# Mutating a minibinder against an Azospirillum helix-turn-helix protein

The target is a helix-turn-helix domain-containing protein from Azospirillum, or possibly one domain of it: MGSQDPTSVDELGSRISLVVGLYKTKTQAARSAGTTLEMLNRYIRGEHKLPLEKATGLCEPVGVSMNWLAWGIGPMLLSDCTPAAPSALDRMDEALLANLVEGVDVFLAAEDLQLPPRHKARVTVLFYRLLERRRARLQTEGSDIPPELRIGGHPVDISADPDLSDIVRLAE

The starting minibinder, and first baseline, is: SKRRLLYEQADDMAALIDDEEAQRKYWEGFEEAMAEAEGDSPDTFDEVFPRAKRLLRRYKEEARRR

A model of the two together, with the target as the first chain:
């Protein structure tokens, strides 16, 4: 069976290393996992797959989510999982998405460009992530939020932003 | 996490490259950029995106020539 494992051993090893960093020493982490330091290093390097019982022993004393270790889903720490947080989809900014979708279509029409539907979808998702992060940064800084990033704003002006306009043209 | 979001953005960019060999070269360059950025600080996120855009341009152009 040549199916892709949902969890890459390299990505799992990286998350194991982060959990180990919560312990005072790597030896203490190995002891908690019920393994040797050498085997812990092999799990981190992706040379062996971490068994479930060792993963629980590693995560439980430091309050790490097993879902996060296994899949990279949700917060790393259990203290950050309570109360149950809304899903990422429940937090999607509908106004930002609408302004972006309109902005992409306006730009494509103005530039007489057409994108394959799959490329248009990926560009839209990419730009949503970029703009959401930009807004979050501005909010943290206490800066004014541009109109295209607010409820009731106007379409994203892709032509004014080389980071966006260059990517749209490359997506053709 | 910042690392996770950067990889998701890179995946969206990589999906714009139809040629599989060019896409693999894009990923190799992106992994190099991430390794350099992760060695320094979280503030290097701003440096990764311009580099990823240059990689996209390079490998779209390379794929067009084949």
């Amino acid at each position: 069976m040549g199916s892709q494992d949902p969890t890459s051993v390299d990505e799992l090893g990286s998350r194991i290393s982060l959990v180990v960093g919560l312990y005072k020493t790597k030896t203490q982490a190995a002891r908690s996992a019920g393994t040797t330091l050498e085997m812990l290093n092999r799990y981190i390097r992706g040379e062996h797959k971490l068994p479930l019982e060792k993963a629980t022993g590693l995560c439980e004393p430091v309050g790490v989510s097993m879902n996060w270790l296994a899949w990279g889903i949700g917060p790393m720490l259990l203290s950050d999982c309570t109360p149950a947080a809304p899903s990422a989809l429940d937090r999607m900014d509908e106004a930002l998405l609408a302004n972006l979708v309109e902005g992409v279509d306006v730009f494509l029409a103005a530039e007489d460009l057409q994108l394959p539907p799959r490329h248009k979808a990926r560009v839209t998702v990419l730009f949503y992530r970029l703009l959401e992060r930009r807004r979050a940064r501005l909010q943290t800084e206490g800066s004014d939020i541009p109109p295209e990033l607010r409820i009731g704003g106007h379409p994203v002006d892709i032509s004014a932003d080389p980071d966006l306009s260059d990517i749209v043209r490359l997506a053709e | 996490s910042k690392r996770r979001l950067l990889y998701e953005q890179a995946d969206d960019m990589a999906a714009l490259i139809d040629d599989e060999e060019a896409q693999r070269k894009y990923w190799e360059g992106f992994e190099e950029a991430m390794a350099e950025a992760e060695g320094d600080s979280p503030d290097t996120f701003d440096e990764v995106f311009p580099r990823a855009k240059r990689l996209l341009r390079r490998y779209k152009e390379e794929a067009r020539r084949r």

The site is largely helical. Target Arg118, Arg122, Arg129, Arg133 and Arg137 run alongside hydrophobic Val123, Leu126 and Leu130, while a neighboring stretch offers Asp163, Asp166, Ile167 and Leu170. The binder meets this surface mainly through helices 1 and 3. It has 66 residues, so all higher numbers belong to the target.

Structures and effects on binding alike are computed, not measured, with each verdict resting on a prediction of the interface.

## 1. p.Arg4Leu

Does leucine in place of arginine early in helix 1 matter?

Computed binding is essentially unchanged, and the baseline stays. Arg4 only grazes target Ile73, and leucine finds no lasting partner, suggesting a peripheral position. Elsewhere, binder Phe45 settles against Leu130.

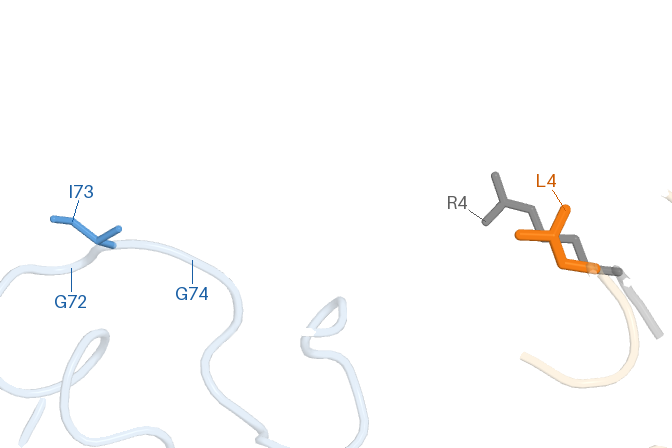
The p.Arg4Leu mutation, with the old side chain gray, the new one orange, and target Gly72, Ile73 and Gly74 blue. Here and below, any dashes link polar atoms that lie close in one sampled model; the text counts only contacts that most of the models share.

## 2. p.Lys2Met + p.Glu47Leu

What happens when charged residues in helices 1 and 3 turn hydrophobic?

The pair is predicted to strengthen binding and enters the baseline. Lys2 has no stable partner, whereas Met2 lies against target Arg133, whose long side chain offers some nonpolar surface. Position 47 has no lasting contact in either form. Neither mutation can be credited separately.

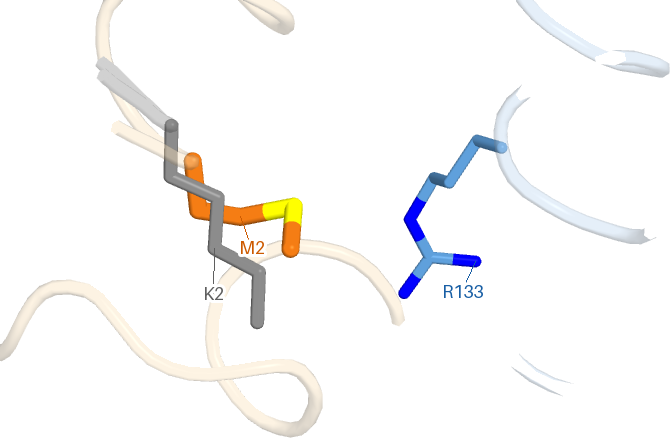
The p.Lys2Met mutation beside target Arg133.

## 3. p.Lys60Tyr

How does tyrosine fare late in helix 3?

Computed binding falls sharply, so the baseline keeps Lys60. That lysine rests on target Leu170 and hydrogen-bonds to the backbone of Leu170 and Glu172. The mutant cannot be placed reliably. A rigid ring probably cannot copy the reach of a flexible chain tipped with an amine.

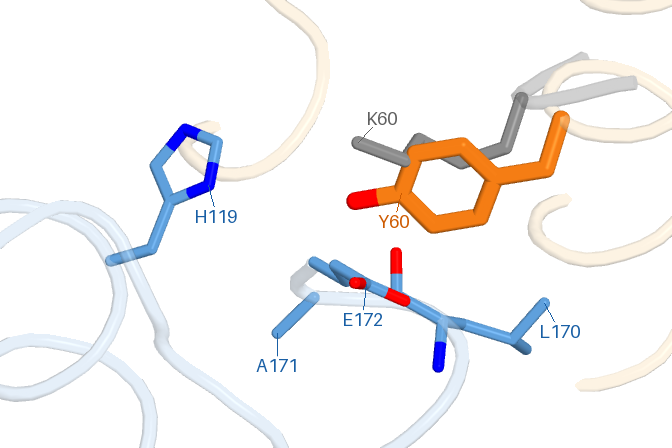
The p.Lys60Tyr mutation laid onto the baseline pose, near target Leu170, Ala171 and Glu172.

## 4. p.Phe49Leu + p.Arg57Met

What do leucine and methionine do in helix 3?

They are predicted to impair binding severely and are dropped. Phe49 sits against target Leu130, which the smaller leucine hardly reaches. Met57 retains arginine's contact with Leu170 but loses its salt bridge to Asp166. Binder Lys60 also loses its hydrogen bond to Glu172. Any of these losses could contribute.

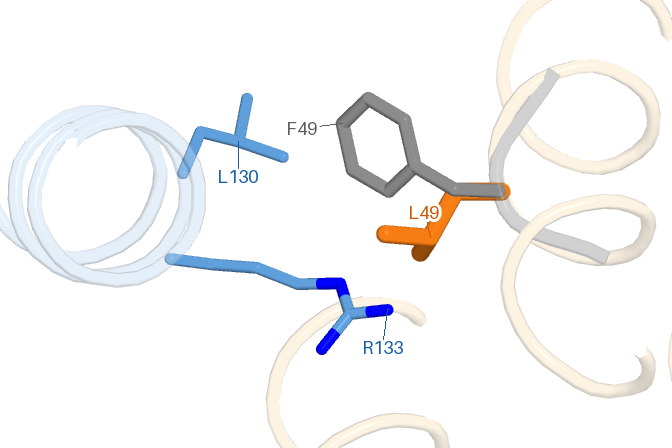
The p.Phe49Leu mutation near target Leu130 and Arg133, with the old binder laid onto the new pose.

## 5. p.Met2Pro + p.Ala22Leu

What follows from proline at the start of helix 1 and leucine in helix 2?

Predicted binding holds level, and neither is kept. Pro2 gives up methionine's contact with target Arg133, and position 22 has no regular partner either way. The Met2 contact therefore appears dispensable.

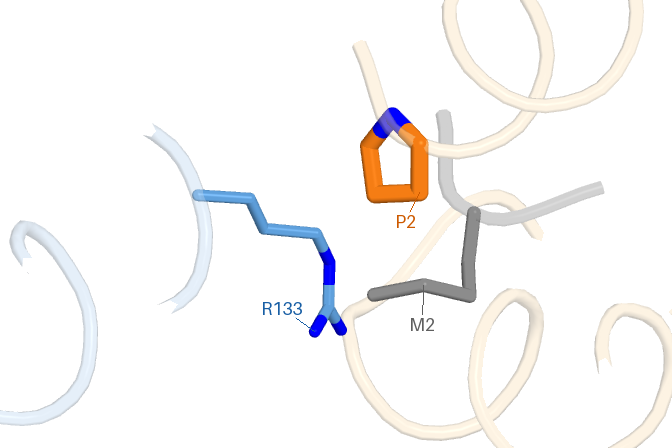
The p.Met2Pro mutation beside target Arg133.

## 6. p.Leu16His + p.Leu56Met

What is the effect of replacing leucines in helices 1 and 3?

The calculation strongly disfavors this mutant, and the baseline stands. Leu16 nestles among target His119, Val123 and Ala171, while Leu56 meets Leu170. No dependable pose emerges for the mutant. Polar histidine may suit the largely nonpolar patch poorly, though methionine could share responsibility.

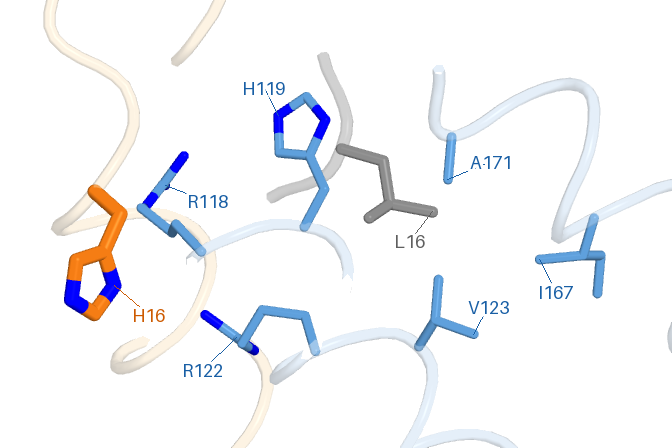
The p.Leu16His mutation laid onto the baseline pose, near target His119, Val123 and Ala171.

## 7. p.Leu5Glu + p.Asp18Tyr + p.Leu56Asp

What if two helical leucines become acidic and a loop aspartate becomes aromatic?

The mutant is predicted to bind far more weakly and is set aside. In the baseline, Leu5 leans on target Arg129 and Arg133, Asp18 pairs with Arg118 and hydrogen-bonds to His119, and Leu56 touches Leu170. The new contacts are uncertain, but a charge beside Leu170 is one plausible cost.

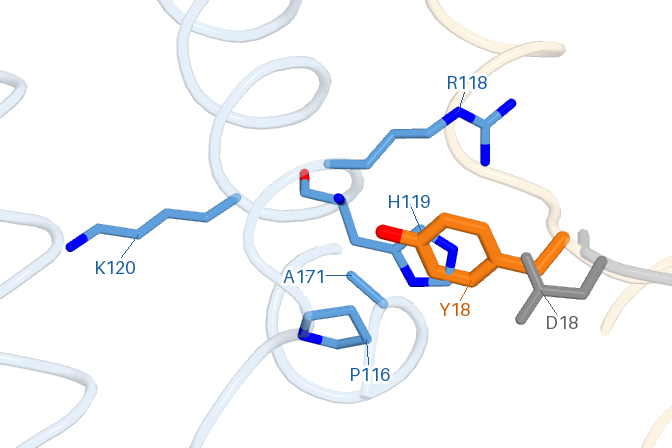
The p.Asp18Tyr mutation laid onto the baseline pose, near target Arg118 and His119.

## 8. p.Glu8Gln + p.Phe49Ile

How do an amide in helix 1 and isoleucine in helix 3 compare with the baseline?

Computed binding goes down steeply, and the pair is rejected. Gln8 lies along target Arg129 just as glutamate does, but Ile49 loses most of phenylalanine's contact with Leu130. This echoes mutant 4 and suggests that the ring's reach matters, although neither mutant isolates it.

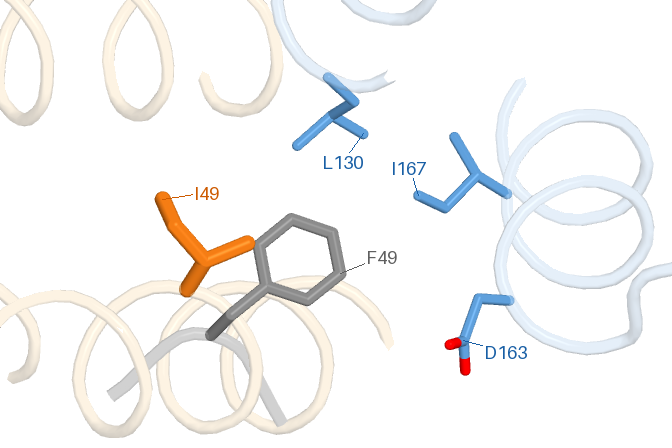
The p.Phe49Ile mutation with target Leu130, Asp163 and Ile167.

## 9. p.Ala15Trp + p.Phe45Arg + p.Arg64Asn

What comes of tryptophan in helix 1 with arginine and asparagine in helix 3?

Together they are predicted to weaken binding greatly, so none is retained. Trp15, like alanine, contacts target Arg122. Phe45 lies against Leu130 and Arg133, whereas Arg45 brings a positive charge near Arg137, probably causing repulsion. Asn64 loses arginine's faint contact with the target's end. The binder shifts, separating its Gln9 from Leu126 and breaking its Asp11 bonds to Arg122.

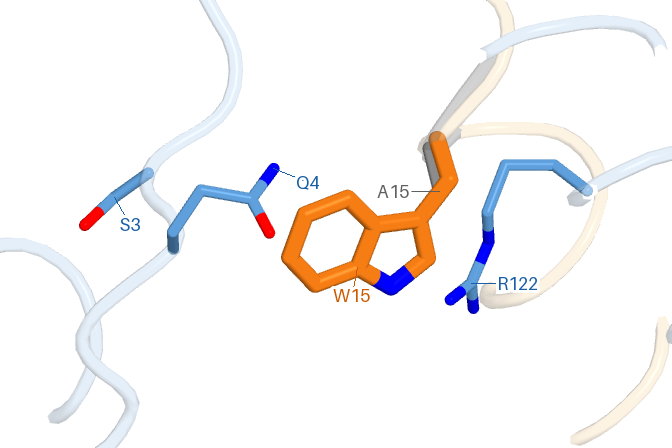
The p.Ala15Trp mutation near target Ser3, Gln4 and Arg122, with the old binder laid onto the new pose.

## 10. p.Glu8Tyr + p.Ala15Val + p.Leu16Lys

How does helix 1 respond to these three mutations?

Predicted binding drops a long way, leaving the baseline in place. Glu8 and Ala15 ordinarily touch target Arg129 and Arg122, respectively, and Leu16 meets His119, Val123 and Ala171. The mutant has no trustworthy placement. A charge at position 16 is a reasonable suspect, consistent with mutant 6.

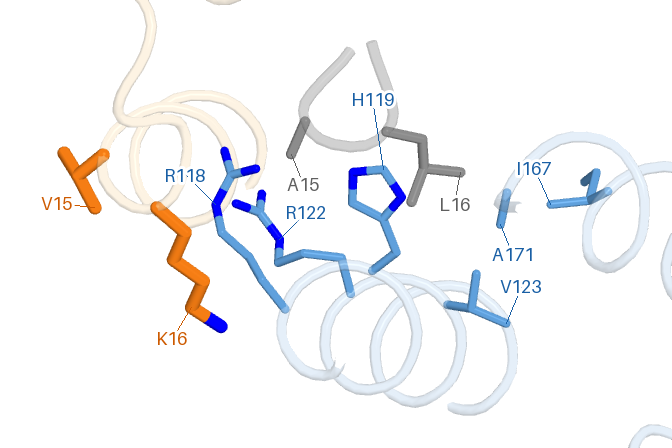
The p.Leu16Lys + p.Ala15Val mutations laid onto the baseline pose, near target His119, Arg122, Val123 and Ala171.

## 11. p.Leu5Tyr + p.Asp18Asn + p.Phe45Gln

What about tyrosine in helix 1, with amides in the following loop and helix 3?

The calculation finds little difference, and the baseline is kept. Tyr5 preserves leucine's contacts with target Arg129 and Arg133. Asn18 keeps the His119 hydrogen bond without the Arg118 salt bridge. Gln45 leaves Arg133 and only brushes Leu130, while binder Phe49 gains Ile167. The losses seem either minor or offset.

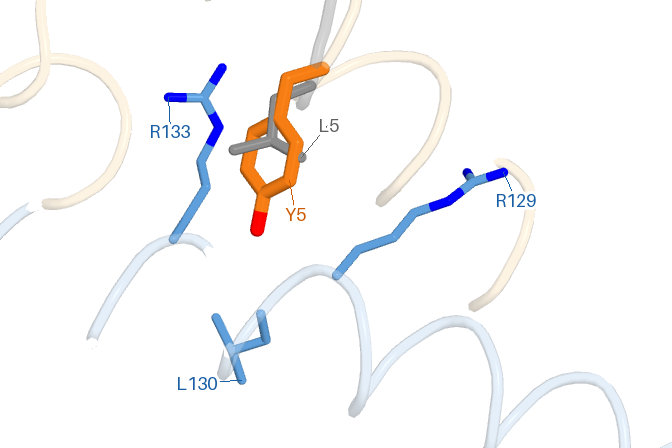
The p.Leu5Tyr mutation with target Arg129, Leu130 and Arg133.

## 12. p.Glu8Asp + p.Asp12Leu + p.Lys60Ala

What results from shortening residues 8 and 60 and putting leucine midway along helix 1?

Computed binding goes down, and the mutant is discarded. Asp8 slips off target Arg129. Leu12 touches Arg122, Val125 and Leu126 but forfeits aspartate's salt bridges to Arg122 and Arg129. Ala60 loses lysine's hydrogen bonds, and binder Asp11 loses its bonds to Arg122. New contacts from binder Leu56 to Ile167 and Arg64 to Leu170 apparently do not compensate.

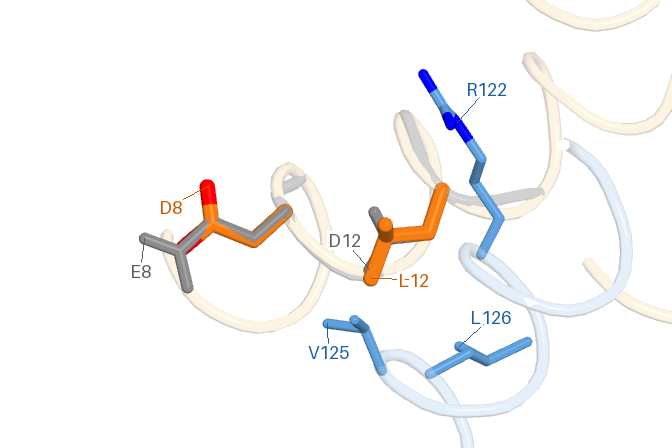
The p.Asp12Leu + p.Glu8Asp mutations near target Arg122, Val125 and Leu126, with the old binder laid onto the new pose.

## 13. p.Lys53Leu

Does removing a positive charge from the middle of helix 3 change anything?

The mutant is predicted to bind about as tightly as the baseline, which stays. Lys53 forms salt bridges with target Asp163 and Asp166 and touches Ile167. Leucine simply rests against Asp163 and Ile167, so nonpolar contact may be able to stand in for these ion pairs.

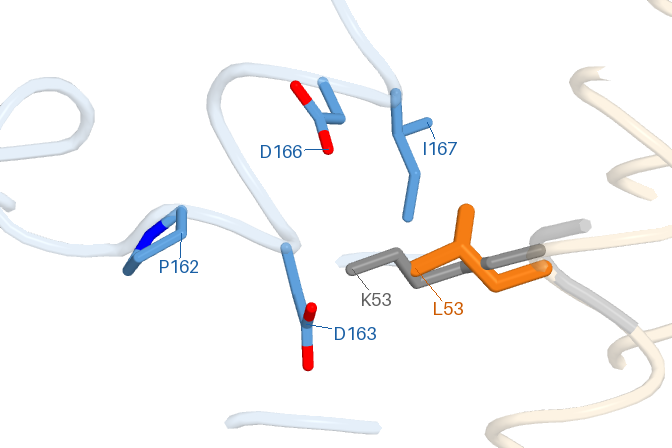
The p.Lys53Leu mutation with target Asp163, Asp166 and Ile167.

## 14. p.Asp11Lys + p.Asp46Asn + p.Lys53Pro

What happens with a charge reversal in helix 1, plus an amide and proline in helix 3?

This combination is heavily disfavored by the calculation and goes no further. It replaces three residues that form salt bridges: Asp11 with target Arg122, Asp46 with Arg137, and Lys53 with Asp163 and Asp166. Its pose is unresolved. Lys11 may repel Arg122, and proline, lacking a backbone amide hydrogen, may disrupt the helix.

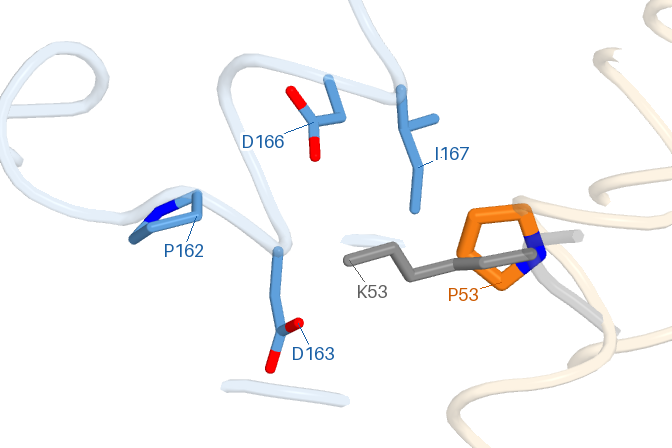
The p.Lys53Pro mutation laid onto the baseline pose, near target Asp163, Asp166 and Ile167.

## 15. p.Glu8Tyr

What does this helix 1 tyrosine do alone?

Computed binding scarcely moves, and the mutation is not adopted. Tyrosine lies against target Arg129, as glutamate does. The loss in mutant 10 thus more likely involves position 15, position 16 or both.

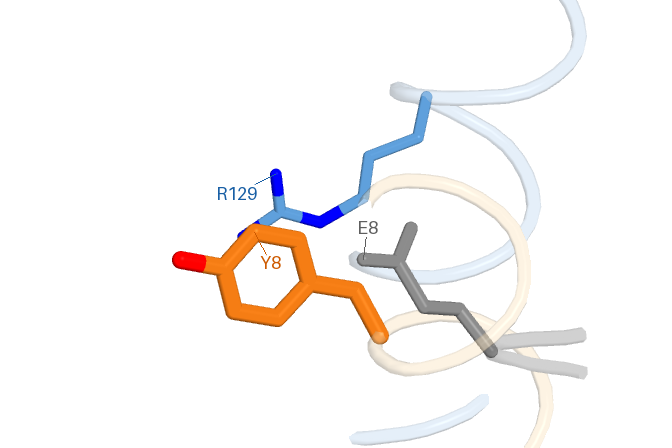
The p.Glu8Tyr mutation beside target Arg129.

## 16. p.Glu8Gln + p.Glu38Pro + p.Pro42Asp

How do glutamine in helix 1, proline in a loop and aspartate early in helix 3 combine?

They are predicted to improve binding, and all three join the baseline. Pro42 only skims target Arg133 and Arg137, whereas Asp42 forms salt bridges with both. Gln8 maintains the Arg129 contact, and position 38 has no lasting partner before or after. The new charge pairing is the likeliest explanation, though it is not tested alone.

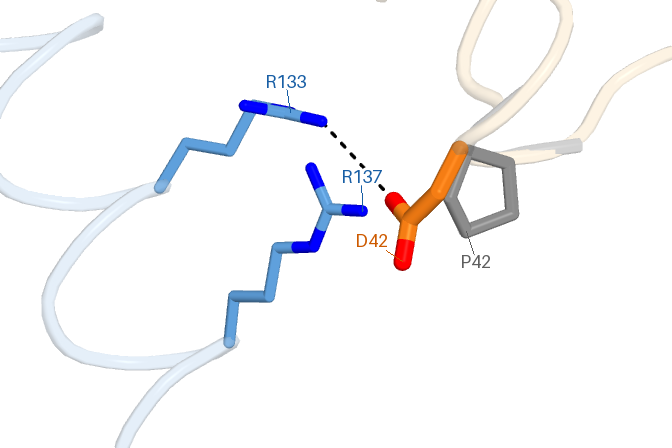
The p.Pro42Asp mutation near target Arg133 and Arg137, with the old binder laid onto the new pose.

## 17. p.Met13Ser + p.Asp18Trp

What if a helix 1 side chain shrinks while one in the next loop grows?

Much weaker binding is predicted, so the baseline holds. Ser13 hardly reaches target Leu126, on which methionine rests. Trp18 trades aspartate's hydrogen bond to His119 for packing. The binder shifts: its Gln9 gains a hydrogen bond to the Leu126 backbone, but Asp11 loses one to Arg122 and Lys60 no longer rests on Leu170. Either mutation might drive this rearrangement.

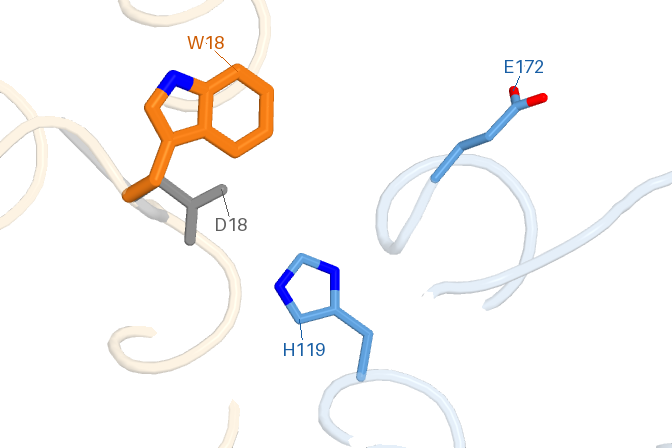
The p.Asp18Trp mutation near target His119 and Glu172, with the old binder laid onto the new pose.

## 18. p.Gln9Ile

How does isoleucine compare with glutamine in helix 1?

Computed binding goes up, making this mutant the baseline. Gln9 contacts target Leu126, while Ile9 spans Leu126, Arg129 and Leu130. Binder Met13 loses its contact with Leu126, yet this single mutation is favored overall, probably because a branched hydrocarbon suits the two leucines better than an amide does.

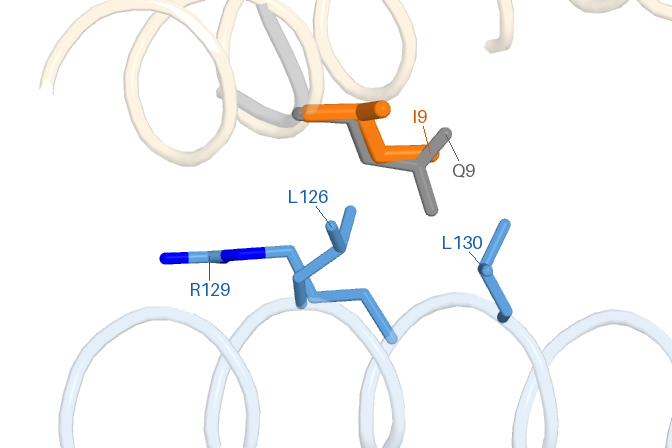
The p.Gln9Ile mutation with target Leu126, Arg129 and Leu130.

## 19. p.Ile9Arg + p.Asp18His + p.Asp42Trp

What do arginine in helix 1, histidine in the loop and tryptophan in helix 3 bring?

They are predicted to impair binding greatly and are not kept. Arg9 touches the same residues as isoleucine but places a positive charge by target Arg129, which loses contact with binder Leu5 and Gln8. His18 loses the His119 hydrogen bond. Trp42 lies against Arg133 and Arg137 without aspartate's salt bridges. Binder Lys53 gains a bridge to Asp166, apparently too little to offset these changes.

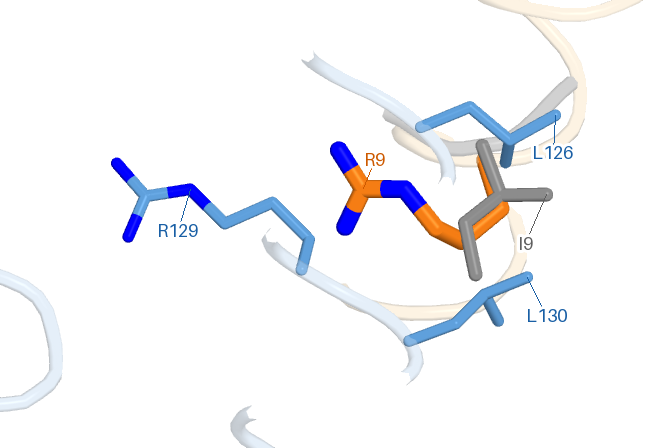
The p.Ile9Arg mutation with target Leu126, Arg129 and Leu130.

## What this target wants from a binder

Mutant 18 is the best overall, with a confidently modelled interface and far stronger predicted binding than the start. It carries p.Lys2Met + p.Glu8Gln + p.Gln9Ile + p.Glu38Pro + p.Pro42Asp + p.Glu47Leu.

Its sequence is: SMRRLLYQIADDMAALIDDEEAQRKYWEGFEEAMAEAPGDSDDTFDLVFPRAKRLLRRYKEEARRR

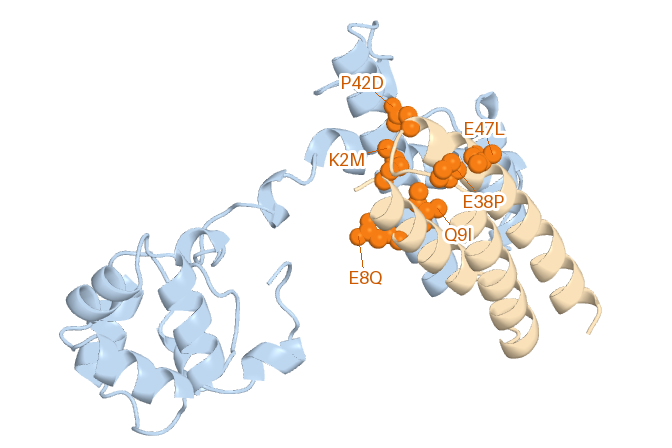
The final complex, with the target pale blue, the binder pale orange and side chains that differ from the start as orange spheres.

The predictions favor a hydrophobic center bordered by complementary charges. In the center, binder Ile9 covers target Leu126 and Leu130, Leu16 meets Val123 and Ala171, Phe49 reaches Leu130, and Leu56 touches Leu170. Of these, only Ile9 is tested in isolation.

Around them, the favored design sets acids against the target's arginines: Asp11 against Arg122, Asp12 against Arg122 and Arg129, and Asp42 and Asp46 against Arg133 and Arg137. Binder Arg57 pairs with Asp166, Lys60 hydrogen-bonds to the target's terminal backbone, and aspartate or asparagine at position 18 hydrogen-bonds to His119. Binder positions 2, 4, 5, 8 and 53 accept some variety.

The calculation disfavors tyrosine at binder position 60. On the less direct evidence of combined mutations, it also argues against smaller aliphatic residues at 49, polar or charged residues at 16, an acid at 56, rings at 18, proline in the middle of helix 3, and positive charges facing the target's arginines.